# Variants of a minibinder against a DUF3795 domain-containing protein

The target was a DUF3795 domain-containing protein from Bacteroidales.

Target sequence: MENHAIPEKAAVCGLYCGACGIFLATQSNDTEKLAQYAVRLNQPVEETRCLGCRSNTKTAWCRACKMVSCAAGKGVDFCGSCNEYPCKALKDFQAMMPHRAGLWESQARIAEAGPEVWMREMEIHFACPACGKANTSYDIKCPSCGNIPGNHFAGKHSAMIKEYLSKLSKS

Starting binder, the first reference: GKLSPEERELLRVARAQLARDIAEYKAEQRELERQIRRTGSGARRKALRLELIEASRLHFETHNFYDFATELLKQ

Computed backbone of the complex, before any changes:
Amino acid sequence: MENHAIPEKAAVCGLYCGACGIFLATQSNDTEKLAQYAVRLNQPVEETRCLGCRSNTKTAWCRACKMVSCAAGKGVDFCGSCNEYPCKALKDFQAMMPHRAGLWESQARIAEAGPEVWMREMEIHFACPACGKANTSYDIKCPSCGNIPGNHFAGKHSAMIKEYLSKLSKS
Amino acid sequence: GKLSPEERELLRVARAQLARDIAEYKAEQRELERQIRRTGSGARRKALRLELIEASRLHFETHNFYDFATELLKQ
């Protein structure tokens, strides 16, 4: 068989799994973080681990993900390869949460350079500029070394996230 | 960057709203669990499980915003 594997961290929708707290806690076997996440997700810690949306080890929400099931039914590896791209479902998904900023750029880059090149770029984008630690979309300060920003994503998008939070104060 | 007094107050209000949202998702998760326990297998129970999955995801992501706001307020 051809070794044509899609990188595990390259999600169908254009998210980078290496920026997810659950993925990072799984990779580091951080049992305290996994227990905290299990409480929030209201599920056993044994079911909280995630190795990406393409893997057999993922949370209930990833197993129920409409992007994954749609892509499988259409025989595409990424939403950006679908002839209906960008569809309403993907637009609604992207707009729902601030950490999904950059989805459109990701799909374009995956199409242009392939998922392996894109994945290497995302490893740098979500790494702490000072110490190299992989950090989440929300780490404005690196938990390991204190650098601000905690990664390039947080540095690039913090103003948009602050604006989102300000709109919540208007209730 | 450093927060102005106005930005700090808006962020405090937003974090308080996020805390309330988290409490509401927790209550929704508990209610959905009760409904699932008293619903037999079938389409209704499956639909309730999907609702529980969504409420749990919203709780998780809302908590991330709460932590993000908390970290900003330390600056």

All structures and binding effects were computed, and none was measured experimentally.

1. N64→R replaced an asparagine on the binder's second helix that rested against target Y138. The mutation was predicted to render the binder far less sticky. Arginine still met Y138, but contacts elsewhere with target L165 and I140 disappeared, suggesting that the longer, charged side chain disturbed nearby packing.

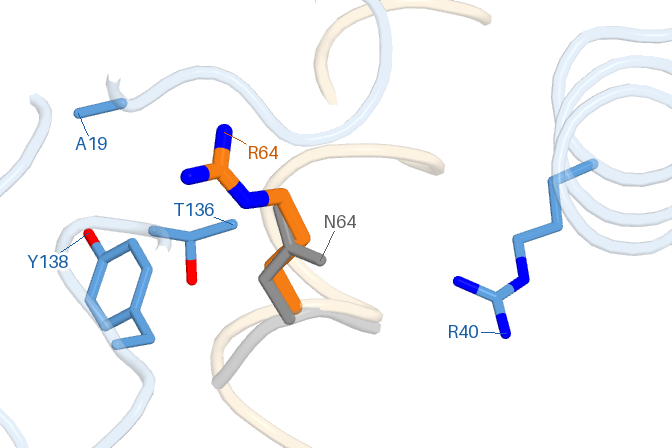
N64→R is shown with the old side chain gray, the new one orange, and target A19, R40, T136 and Y138 blue. The close-ups each come from a single predicted structure, whose polar contacts are dashed; the discussion ignores those that don't recur across predictions.

2. L10→E and V13→G altered first-helix residues beside target S169, while F68→Y altered a second-helix ring lying against target Y138, I140, I161 and L165. The prediction was a better binder, which became the reference. Tyrosine kept the ring's partners, and E10 and G13 only grazed the target. Binder E61 gained a hydrogen bond to target Y138, and binder E71 a salt bridge to target K141. These may have helped, but no single mutation could be credited.

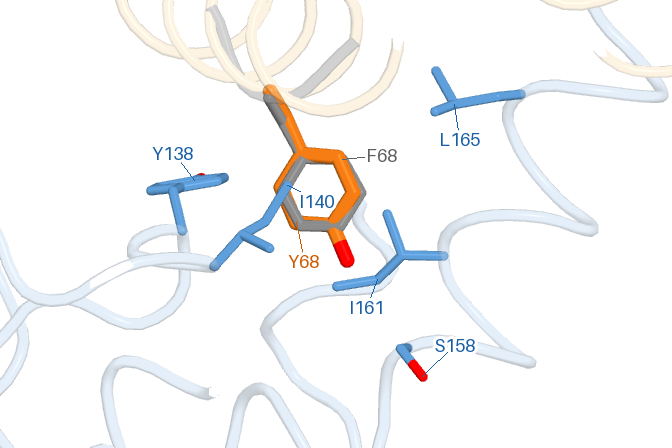
F68→Y is shown with target Y138, I140, I161 and L165.

3. N64→H, D67→E and Y68→F changed the second helix. N64 had touched target R40 and Y138, D67 had paired with R40, and Y68 had covered the target patch around I140. On the matter of these mutations, predicted binding suffered greatly. E67 kept the salt bridge, but H64 lacked asparagine's hydrogen bond to R40, and F68 lost target L165. Enlarging residue 64 may again have been costly.

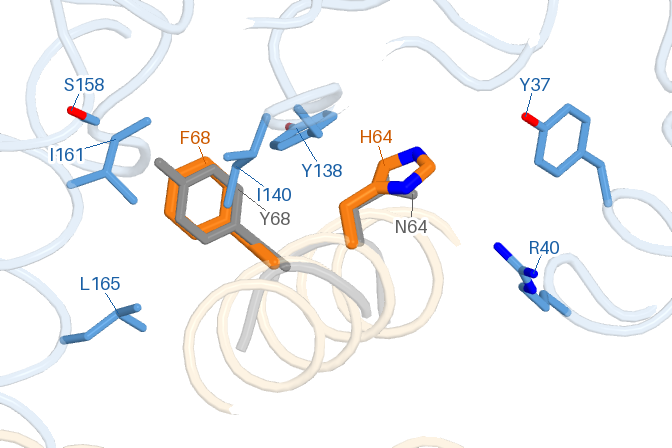
Y68→F and N64→H are shown with target R40, Y138, I140 and L165.

4. A14→M changed a first-helix contact with target L165 and S169. On the second helix, H59→W replaced a hydrogen-bond partner of the target's R40 backbone, and F60→M a ring nestled among target I22, Y37, L41 and W61. Together they left the modelled binder far less sticky. It could not be placed reliably on the target, so contacts offered no explanation.

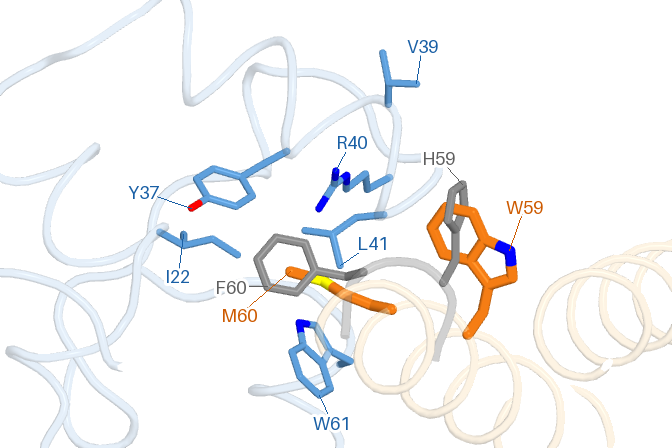
F60→M and H59→W are shown with target I22, Y37, R40, L41 and W61.

5. R57→Q removed a second-helix charge lying against target W61 and near target R100, while H59→E replaced the histidine on target R40. The computed verdict was probably a neutral change, and the reference stayed. Q57 kept W61, whereas E59 scarcely reached R40. Relief of repulsion from R100 may have offset the lost histidine contacts.

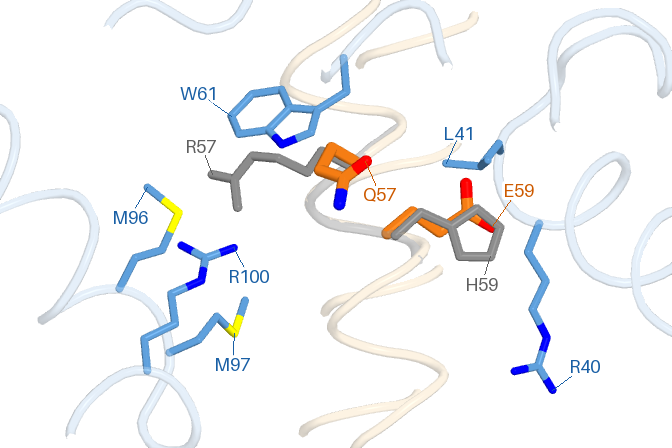
R57→Q and H59→E are shown with target R40, W61 and R100.

6. A14→I enlarged the alanine facing target L165 and S169, and E61→Q neutralized a second-helix glutamate engaging target M97, R100 and Y138. With this pair, predicted binding suffered badly. I14 added target S166, but Q61 retained only M97. Losing the R100 salt bridge and Y138 hydrogen bond was a plausible cause, as was crowding at position 14.

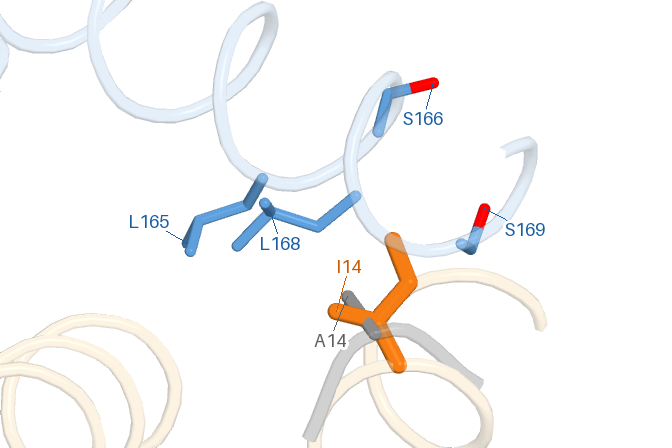
A14→I is shown with target L165, S166, L168 and S169.

7. R57→I, F60→L and L72→E changed second-helix residues touching, respectively, target W61, the pocket around target Y37, and target I140 and K162. They rendered the modelled binder about as sticky as before and were not kept. L60 lost target I22 and W61, while I57 removed a repulsive charge and E72 formed a salt bridge with K162. Gains and losses perhaps cancelled.

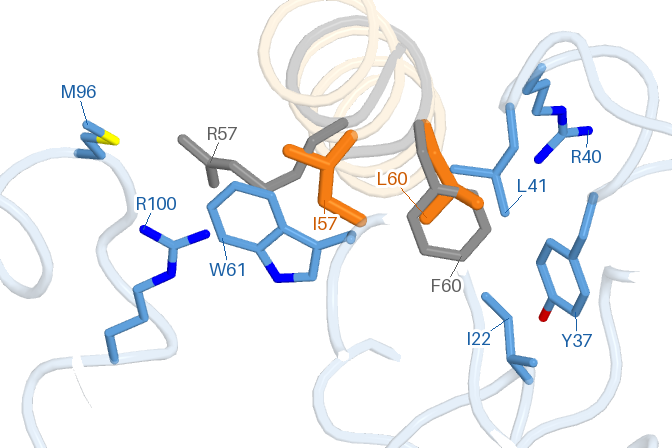
F60→L and R57→I are shown with target I22, Y37, L41, W61 and R100.

8. F65→L shrank a second-helix residue contacting target P98, Y138, I161 and Y164. This was predicted to be a better binder and became the reference. Leucine kept only P98 and Y138, and the polar contacts gained in variant 2 vanished. The contacts did not explain the improvement, though a smaller hydrophobic group might have fitted with less strain.

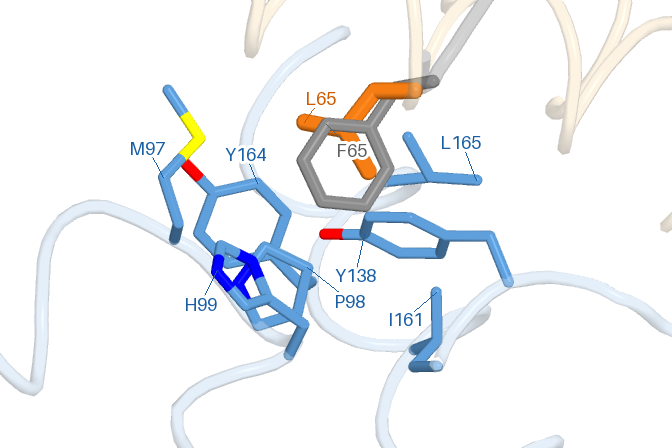
F65→L is shown with target P98, Y138, I161 and Y164.

9. H59→E and H63→Q replaced second-helix histidines on target R40, and Y68→Q removed the ring from the target's I140 patch. As for predicted binding, it suffered. Q63 still met R40, which E59 hardly reached. Q68 hydrogen-bonded to target H99 but lost target I161 and L165, probably a poor exchange on a hydrophobic surface, although its effect was not isolated.

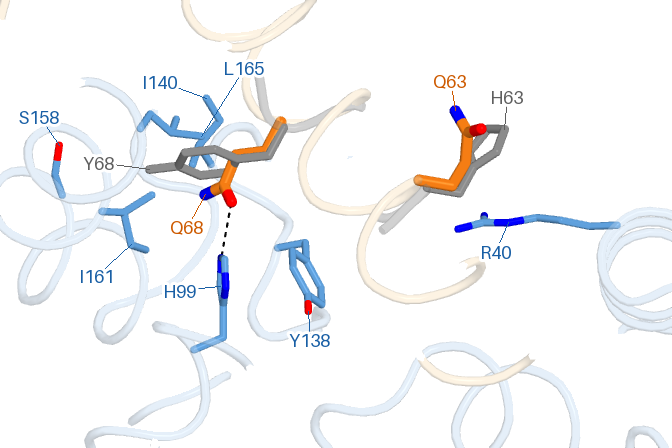
Y68→Q and H63→Q are shown with target R40, H99, Y138 and I140.

10. L65→R put a charge where leucine had met target P98 and Y138. It was predicted to make the binder far less sticky. Arginine instead touched target M97 and L165 and hydrogen-bonded to target Y164. That bond likely could not repay the cost of drawing a charge out of water into largely nonpolar surroundings.

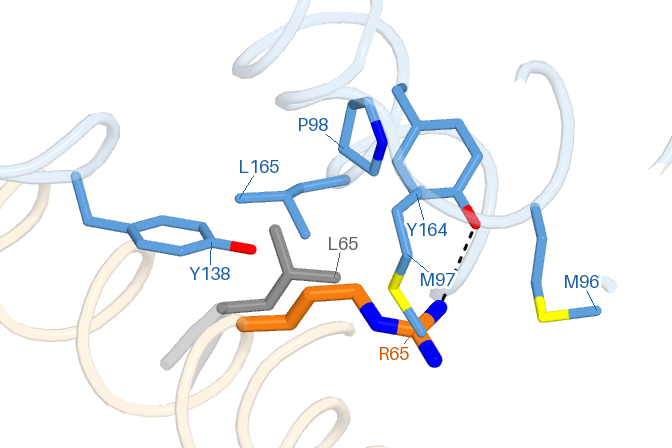
L65→R is shown with target M97, P98, Y138, Y164 and L165.

11. A69→T enlarged a second-helix residue just within reach of target L165. The change was computed to be roughly neutral and was not retained. Threonine settled against L165, but the added packing apparently offered little net benefit.

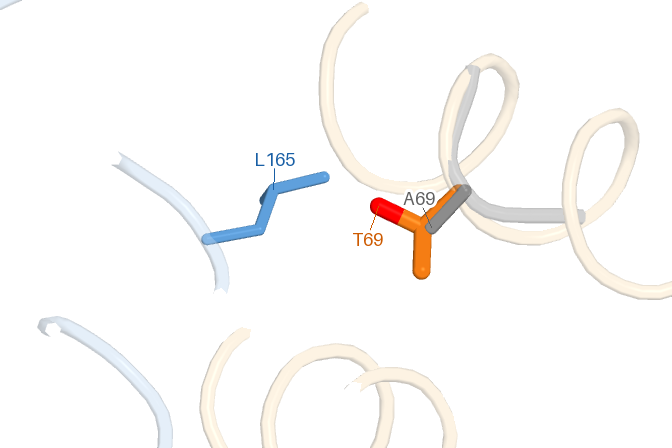
A69→T is shown with target L165.

12. Q17→M changed a first-helix residue brushing target L168, and E61→Y replaced the glutamate on target M97 and R100. Under these mutations, modelled binding suffered. M17 lay against L168, and Y61 against target M97 and H99, but the R100 salt bridge was gone. As in variant 6, extra packing seemed an inadequate substitute for that charge pair.

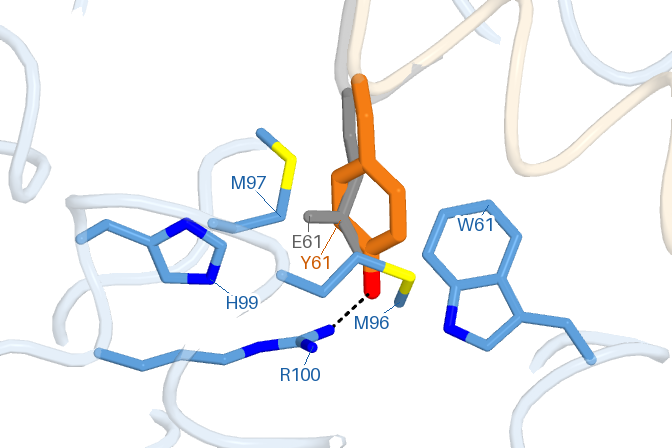
E61→Y is shown with target M97, H99 and R100.

13. H59→F replaced the histidine that leaned on target R40 and hydrogen-bonded to its backbone. It rendered the binder less sticky in the prediction. Phenylalanine kept the packing without the bond. Since variant 5 had tolerated losing that bond, the larger, nonpolar ring may also have been a poor fit.

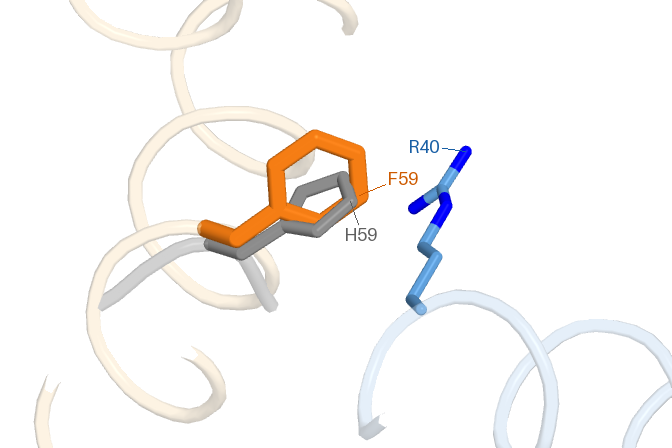
H59→F is shown with target R40.

14. S56→K replaced a second-helix serine hydrogen-bonded to the target's L41 backbone, and E71→Q neutralized a residue farther along, against target I140. The calculation indicated a better binder, which became the reference. K56 stretched across target L41 and W61 and hydrogen-bonded to target Q43, while Q71 kept I140. Lysine's reach may have outweighed the loss of hydrogen bonds to the target's R40 and L41 backbone, though the mutations were tested together.

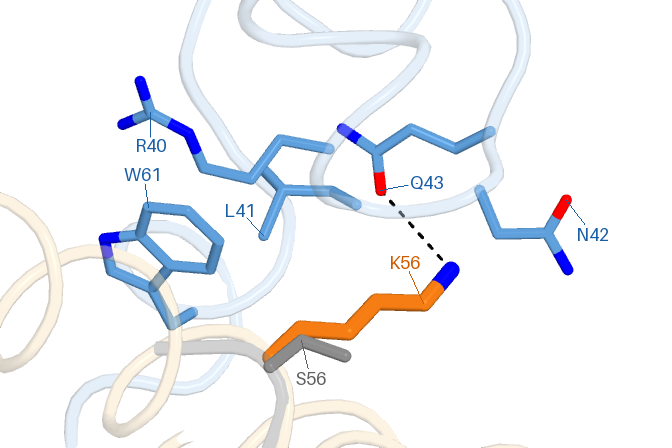
S56→K is shown with target L41, Q43 and W61.

15. L18→V shortened a first-helix contact with target L168, K56→N shortened the lysine spanning target L41, Q43 and W61, and H59→W enlarged the histidine on target R40 and L41. Here, predicted binding suffered severely. V18 and N56 only skimmed their partners, and W59 kept R40 alone. Lost reach and excess bulk could both have contributed.

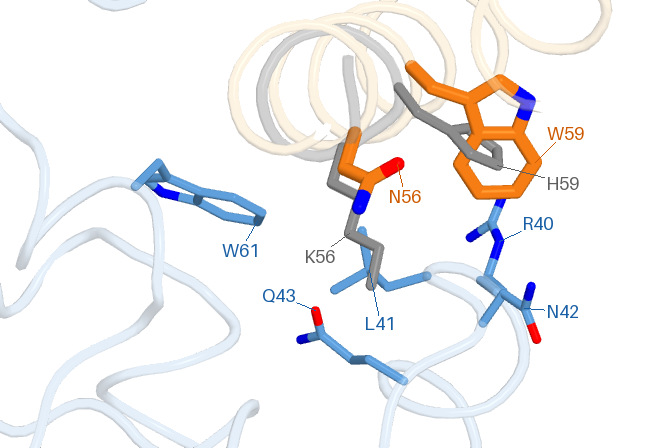
K56→N and H59→W are shown with target R40, L41, Q43 and W61.

16. H63→F replaced the other histidine on target R40, and Q71→E restored the charge beside target I140. The modelled binder was no more or less sticky, and the reference stayed. F63 added target Y37 and L41, perhaps balanced by the loss of hydrogen bonds elsewhere to target N42 and Q43.

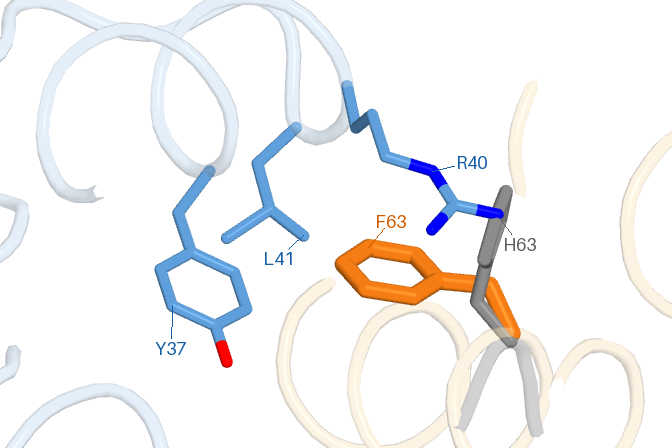
H63→F is shown with target Y37, R40 and L41.

17. I53→T changed a second-helix residue resting on target A60 and W61. By prediction this was probably a neutral change, and it was not kept. Threonine held both contacts, suggesting that a smaller branched side chain sufficed.

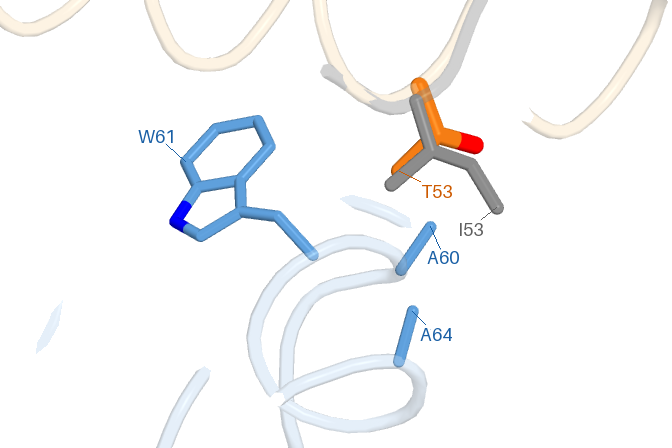
I53→T is shown with target A60, W61 and A64.

The best design was variant 14, carrying L10→E, V13→G, S56→K, F65→L, F68→Y and E71→Q. It was predicted to bind far better than the start, with a confidently modelled interface.

Final binder: GKLSPEEREELRGARAQLARDIAEYKAEQRELERQIRRTGSGARRKALRLELIEAKRLHFETHNLYDYATQLLKQ

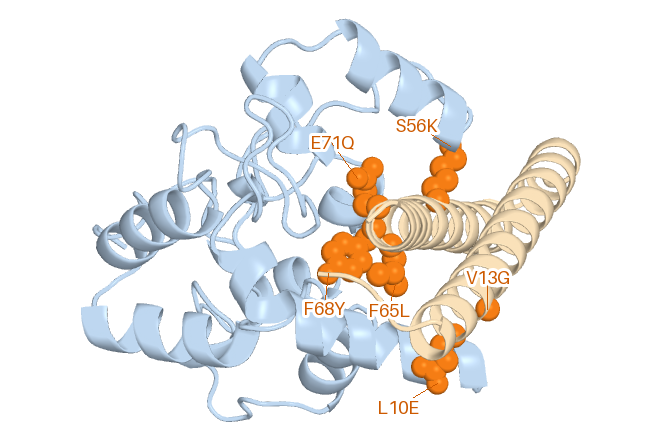
The final complex is shown with the target pale blue, the binder pale orange, and side chains that differ from the start as orange spheres.

The predictions favored an interface carried mainly by the binder's second helix, with first-helix L11, A14 and L18 resting on target L165 and L168. For nonpolar contacts, they favored leucine at binder position 65, beside target P98 and Y138, and an aromatic ring at 68, across target I140, I161 and L165. Binder F60 occupied the pocket by target Y37 and W61, although leucine was tolerated in one combination.

Among polar binder residues, the predictions favored a long lysine at 56 reaching target Q43, histidine at 59 beside target R40, glutamate at 61 paired with target R100, and a compact asparagine at 64 against target Y138. The preferences at 56, 61 and 68 rested on combined mutations and were less certain. The changes to avoid were arginine at 64 or 65, larger aromatic rings at 59 and, probably, loss of the negative charge at 61. Added contacts alone did not reliably improve predicted binding.